The target is a protein kinase from Kurthia.

Target sequence: MIQLLHVTPKTVGKFIGLGSTRKVDRFDQFVVKTFLHPLGKKQSYLEQKMYEHLYKENLHANVAPVLHMDEQICVQPYYRPVPADLGNYAIDFETDPRVTDSLKQAIHLLKDEMDCYDIFDSSNYALNKEGKLMLIDYGMTYEMYMTEWLPLARQGILPQISMGQCESCGVVKELRIYGEDDPDRRCVSCGKI

Starting minibinder sequence: MKEKEVLIDVLMTKEEAEKELAKGEREFDLSDGEKYKVIIRLNTGAPDEDYAIVELEIPYYED

This is the structural model for those sequences.
Amino acid sequence: MIQLLHVTPKTVGKFIGLGSTRKVDRFDQFVVKTFLHPLGKKQSYLEQKMYEHLYKENLHANVAPVLHMDEQICVQPYYRPVPADLGNYAIDFETDPRVTDSLKQAIHLLKDEMDCYDIFDSSNYALNKEGKLMLIDYGMTYEMYMTEWLPLARQGILPQISMGQCESCGVVKELRIYGEDDPDRRCVSCGKI
Amino acid sequence: MKEKEVLIDVLMTKEEAEKELAKGEREFDLSDGEKYKVIIRLNTGAPDEDYAIVELEIPYYED
């Protein structure tokens, strides 16, 4: 099977992020997440199942739906980024007024019943039109993290993504690190793939 | 208020396209009053006979 990804929207797409397993491009009011690795597809599949469960419980209000999923991509609504101070932010889920009661309950359910692993990572959130937090990345379970993602990351097959100083431009931004000994600490803008 | 749409074309094998077309139209009713409908159809322009262009049409409303 040829794994050609070709998206030809009438709207001009804008690249907005490159994760370890999925690339994100914005198309007007939607994002297209393109799978870079089979784990990316598995993450979107789990998000679809988790969303369906939340929907049945009426806890879906502040969680991004999976509008479409196929072998190459998934589509979700676009939500705007949470502002970051110096490339870092933390959400206090107990006190932040942008955290709705629905979101708190959804987080509890996903963590306790569906094995969601990194649900308190602020990078998994964005803002809706009312300025409330939306969970936009929630398909990583503890089992998948420990048994699939982490071994591949340790082997340098998948990148670990963390904030760091780019060795070329000096700006603190997301770095893609393939294994502990990866000598190339440049950001994507400076040529790291 | 006006209806608008986003069209996303995905190149895939004909076998994959048949699977996607079989899914039919889907609707999502969000609790904030937003509704999304995802329509899947064939488009023209595939580079050869082993491939198809599947078009995702996602209408939405703009004030």

All structures and changes in binding described here were computed, and none was measured.

With binder phenylalanine 28 swapped to methionine, the design was predicted to bind far worse than the start. Phe28, on the second strand, had rested against target Val66 and Leu67. The variant could not be placed reliably on the target, so its contacts were unknown, but a flexible methionine may have been a poor substitute for a broad, rigid ring. Phe28 stayed.

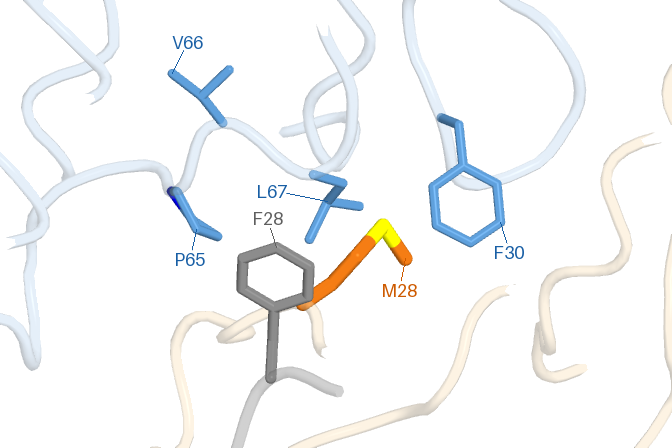
Phenylalanine 28 to methionine, overlaid on the earlier pose, with the old side chain gray, the new one orange and target Phe30, Pro65, Val66 and Leu67 blue. Throughout, dashed lines are the polar contacts of just the one model drawn; the discussion ignores those that don't recur across predictions.

Predicted binding with binder tyrosine 51 changed to lysine held at about the starting level. Neither side chain at this fourth-strand position kept a steady contact with the target, which probably explained the tolerance. Binder Val6 lost its contact with target Asp28, and the swap was not kept.

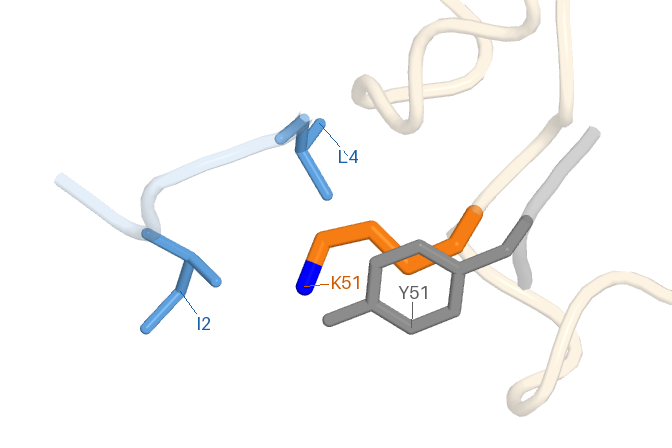
Tyrosine 51 to lysine, shown with target Ile2 and Leu4.

Our model estimated that swapping binder glutamate 20 to glutamine boosted binding over the start. On the first helix, Glu20 had put its negative charge beside target Asp70. Gln20 still lay against Asp70 and added a hydrogen bond to the backbone of target Met69, although binder Ile8 lost contact with target Val32. The neutral amide likely relieved repulsion while supplying a hydrogen-bond donor. This became the best design so far.

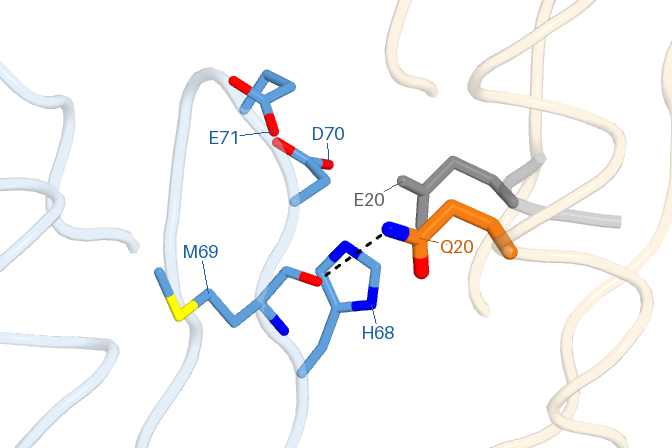
Glutamate 20 to glutamine, with target His68, Met69, Asp70 and Glu71.

The variant taking binder leucine 56 to isoleucine was assessed next, and the computed verdict was beneficial. Both residues sat against target His68 from the fourth strand, so the contacts did not explain the gain. Isoleucine branches close to the backbone and generally suits strands, which may have helped. Ile56 was carried forward with Gln20.

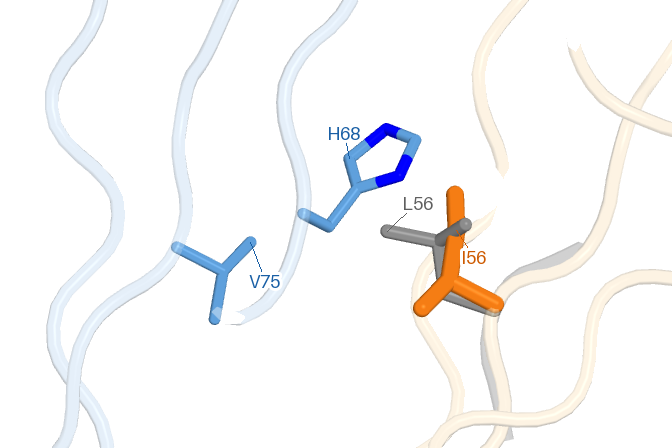
Leucine 56 to isoleucine, with target His68 and Val75.

Following the swap of binder valine 6 to leucine, the complex showed improved predicted binding. In the best design so far, this first-strand valine had touched only target Phe30, whereas leucine reached Phe27 too. The longer side chain plausibly filled the space beside the two rings better. Elsewhere, binder Lys4 gained a salt bridge to target Asp28, binder Tyr36 gained a hydrogen bond to target Gln29, and binder Ile8 took over from Val10 against target Ile73. Leu6 was kept.

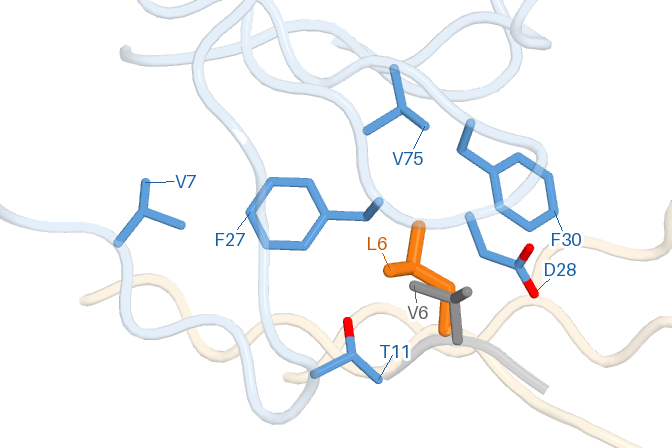
Valine 6 to leucine, with target residues including Phe27, Asp28 and Phe30.

Next came binder aspartate 9 to glutamine. Relative to the best design so far, modelled affinity was neither clearly raised nor lowered. Asp9, on the first strand, had made a backbone-to-backbone hydrogen bond with target Thr8, while Gln9 made one with target Leu4 and also leaned on that residue. Binder Arg26 gained a hydrogen bond to the backbone of target Leu67, and binder Tyr60 reached target Val7. These additions brought no evident benefit, and Asp9 stayed.

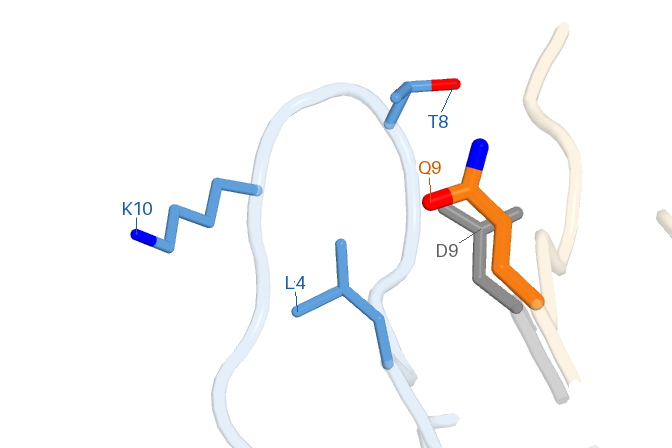
Aspartate 9 to glutamine, with target Leu4, Thr8 and Lys10.

Given the swap of aspartate 29 to alanine, the binder was expected to bind much like the best design so far. Both residues only grazed target His60 from the second strand, suggesting that the carboxylate had contributed little. The swap was left out.

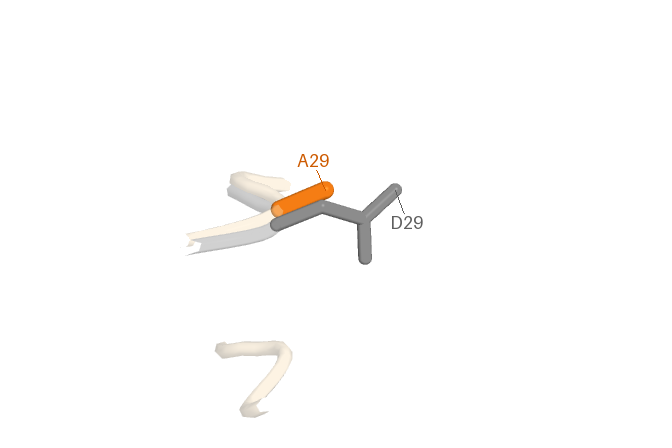
Aspartate 29 to alanine, with no target residue near enough to be drawn.

Computed binding with binder leucine 11 changed to methionine stayed about level. Either residue joined the first strand to target His6 through a backbone-to-backbone hydrogen bond, and also bonded to target Gln72 through its own backbone. Methionine added some packing against His6, but the position appeared to work mainly through its main chain. Leu11 was retained.

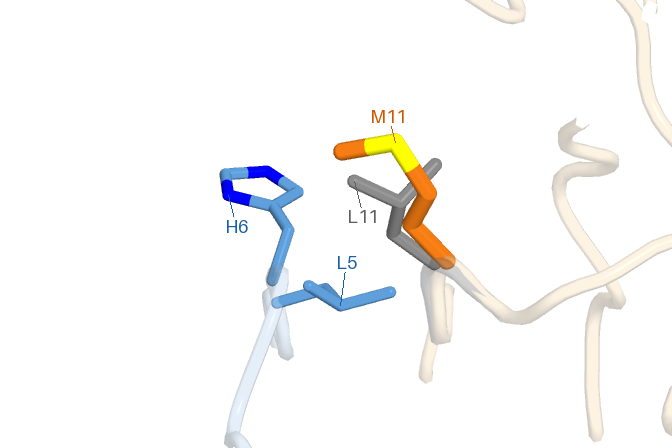
Leucine 11 to methionine, with target Leu5 and His6.

By our model's estimate, binder tyrosine 60 to phenylalanine left binding essentially unchanged. The fourth-strand ring still lay across target Asp28, Gln29 and Phe30, but the hydrogen bond to Asp28 disappeared. Binder Arg26 gained one to the backbone of target Leu67. The ring probably mattered more than its hydroxyl, although that new bond could have offset a loss. Tyr60 stayed.

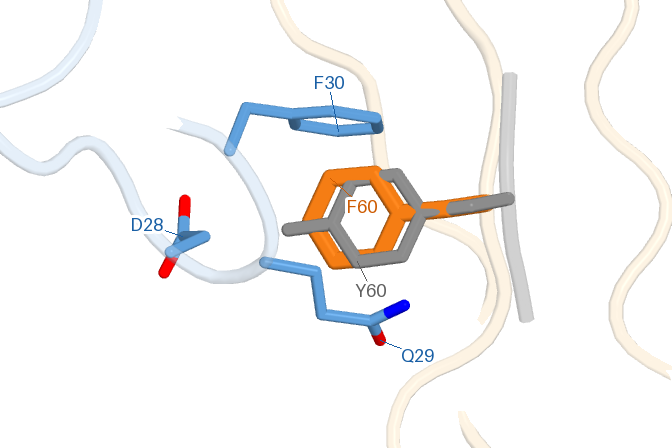
Tyrosine 60 to phenylalanine, with target Asp28, Gln29 and Phe30.

For the variant taking binder valine 10 to histidine, the predicted verdict was strongly detrimental. In the best design so far, this first-strand valine only brushed target His6, Asp70, Gln72 and Ile73. Histidine formed hydrogen bonds to Asp70 and Gln72 and pressed against Gln72 and Ile73, so the contacts alone did not explain the loss. Fitting a larger polar ring there, away from water, may have cost more than the bonds returned. Val10 was kept.

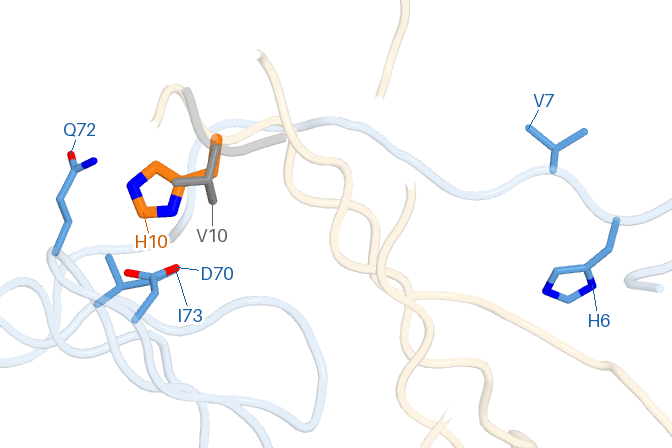
Valine 10 to histidine, with target His6, Val7, Asp70, Gln72 and Ile73.

After binder aspartate 29 was swapped to asparagine, the complex showed about the same modelled binding. Asn29 made only glancing contact with target Tyr55 and His60, and binder Tyr36 lost its hydrogen bond to target Gln29 at no apparent cost. As with alanine, removing the charge at this peripheral position seemed to matter little. The swap was not carried forward.

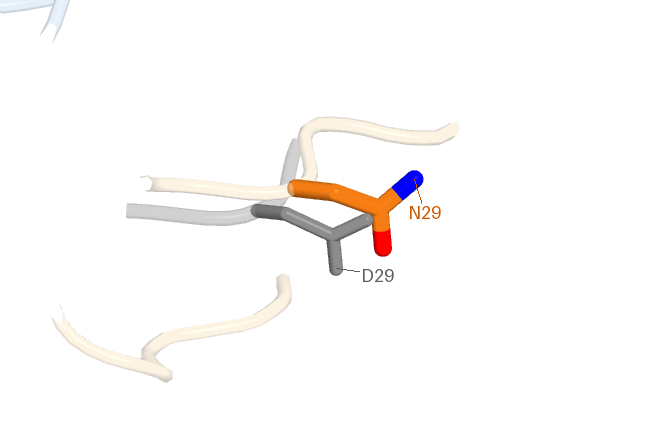
Aspartate 29 to asparagine, with no target residue within drawing distance.

The next swap was binder isoleucine 8 to threonine. Against the best design so far, predicted affinity was sharply lowered. Ile8 had nestled against target Val7 and Ile73 from the first strand, whereas threonine scarcely reached target Leu4, Leu5 and Ile73. A smaller, polar side chain presumably covered this hydrophobic patch poorly. Binder Lys4 also lost its salt bridge to target Asp28, and binder Ser31 and Tyr36 lost their hydrogen bonds to the target's Ala61 backbone and Gln29, respectively. Ile8 stayed.

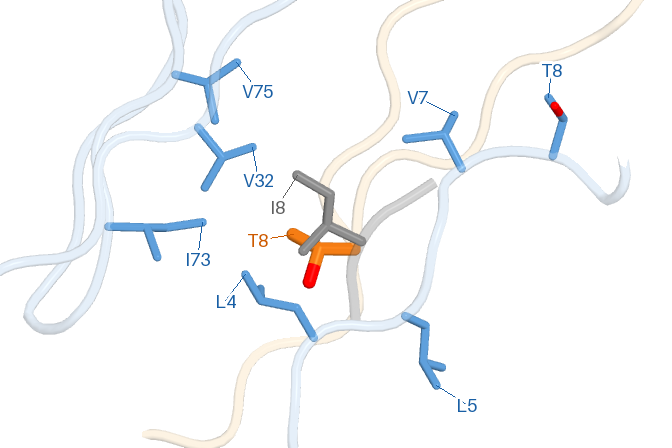
Isoleucine 8 to threonine, with target residues including Leu4, Leu5, Val7 and Ile73.

With leucine 6 swapped to tyrosine, the binder was expected to bind far worse than the best design so far. Tyr6 still met target Phe27 and Phe30 and also reached Thr11. Binder Asp9 gained contact with target His6, and binder Arg26 bonded to the backbone of target Leu67. However, target Asp28 lost its salt bridge with binder Lys4 and its packing with binder Tyr60, and target Gln29 lost its hydrogen bond with binder Tyr36. Since leucine had outperformed valine, the site seemed to reward some extra aliphatic reach but not a bulky ring with a polar tip. Leu6 was retained.

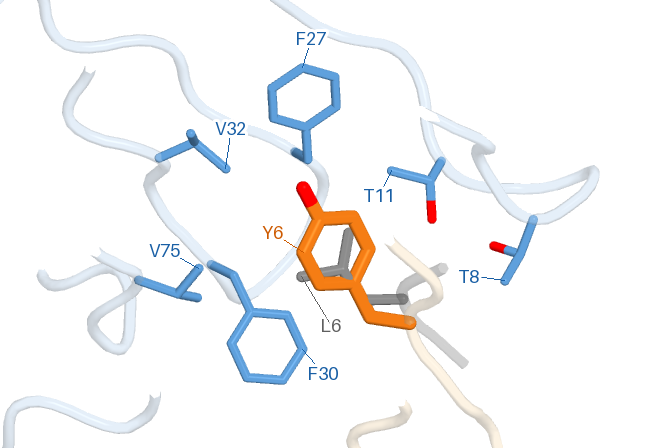
Leucine 6 to tyrosine, with target residues including Thr11, Phe27 and Phe30.

Modelled binding with binder isoleucine 58 changed to glutamine worsened greatly. Ile58, on the fourth strand, had spanned target Phe30 and Leu67, while glutamine merely skimmed target Gln29. The binder shifted on the target, its Lys4 losing the salt bridge to target Asp28 and its Ser31 losing both packing and a hydrogen bond at target Ala61. A polar amide probably could not replace a hydrophobic anchor that helped set the pose. The swap was dropped.

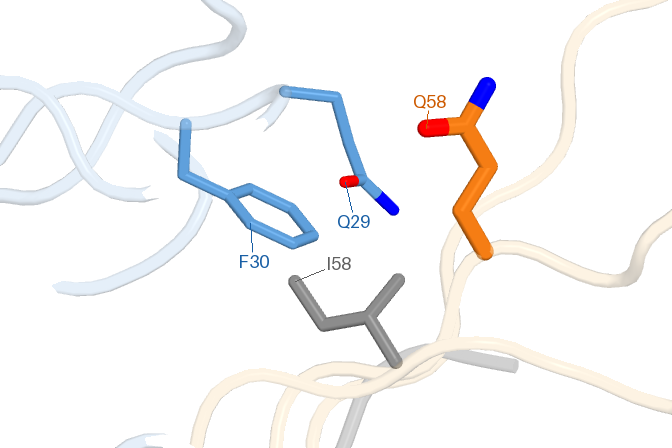
Isoleucine 58 to glutamine, with the old binder overlaid on the new pose and target Gln29 and Phe30 drawn.

Our model estimated that binder isoleucine 40 to glutamine severely diminished binding. Ile40, on the third strand, had only lightly touched target His68, and the variant yielded no dependable bound structure. So faint a contact did not account for the loss. The isoleucine may instead have supported the binder's own fold, and it was kept.

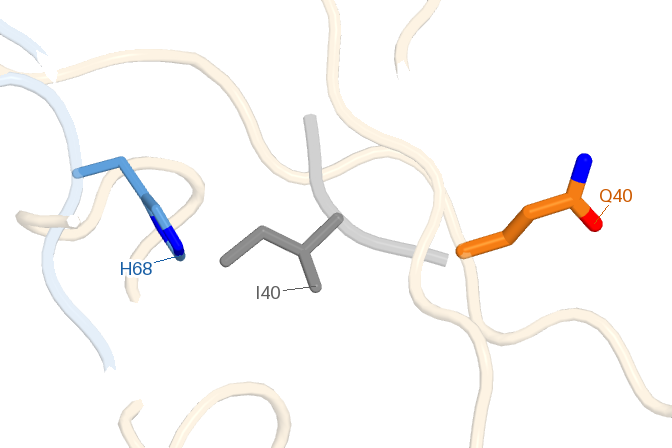
Isoleucine 40 to glutamine, overlaid on the earlier pose, with target His68.

The best design overall combined valine 6 to leucine, glutamate 20 to glutamine and leucine 56 to isoleucine. It was predicted to bind far better than the start, and its interface was modelled with confidence.

Final sequence: MKEKELLIDVLMTKEEAEKQLAKGEREFDLSDGEKYKVIIRLNTGAPDEDYAIVEIEIPYYED

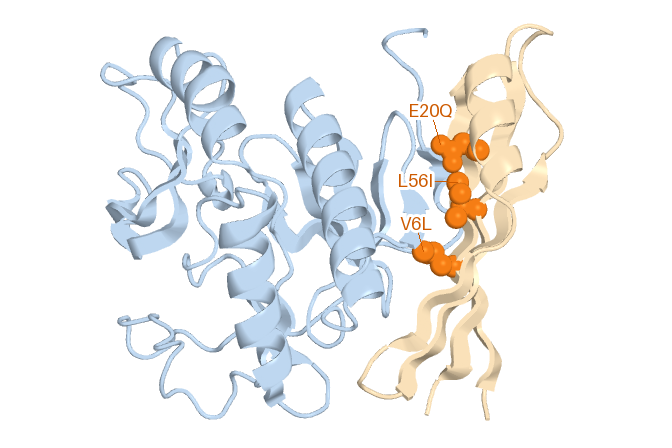
The whole final complex, with the target pale blue, the binder pale orange and the side chains that differ from the start as orange spheres.

The predictions favored a binder whose first strand paired with the target backbone, through binder positions 7, 9 and 11 opposite target Lys10, Thr8 and His6, and whose strands presented a well-fitted hydrophobic face. On that face they preferred leucine at binder position 6 for target Phe27 and Phe30, isoleucine at 8 for target Val7 and Ile73, and phenylalanine at 28 for target Pro65, Val66 and Leu67. Isoleucine was also preferred at binder position 56, by target His68, and at 58, by target Phe30 and Leu67. Beside target Asp70, a neutral amide at binder position 20 fared better than an acid.

Binder position 60 accepted either aromatic ring tried, and positions 9, 11, 29 and 51 tolerated their swaps without gain. The predictions argued against polar replacements for binder Ile8, Ile40 and Ile58, against methionine at 28, and against bulky polar rings at 6 and 10, even where those rings made new contacts.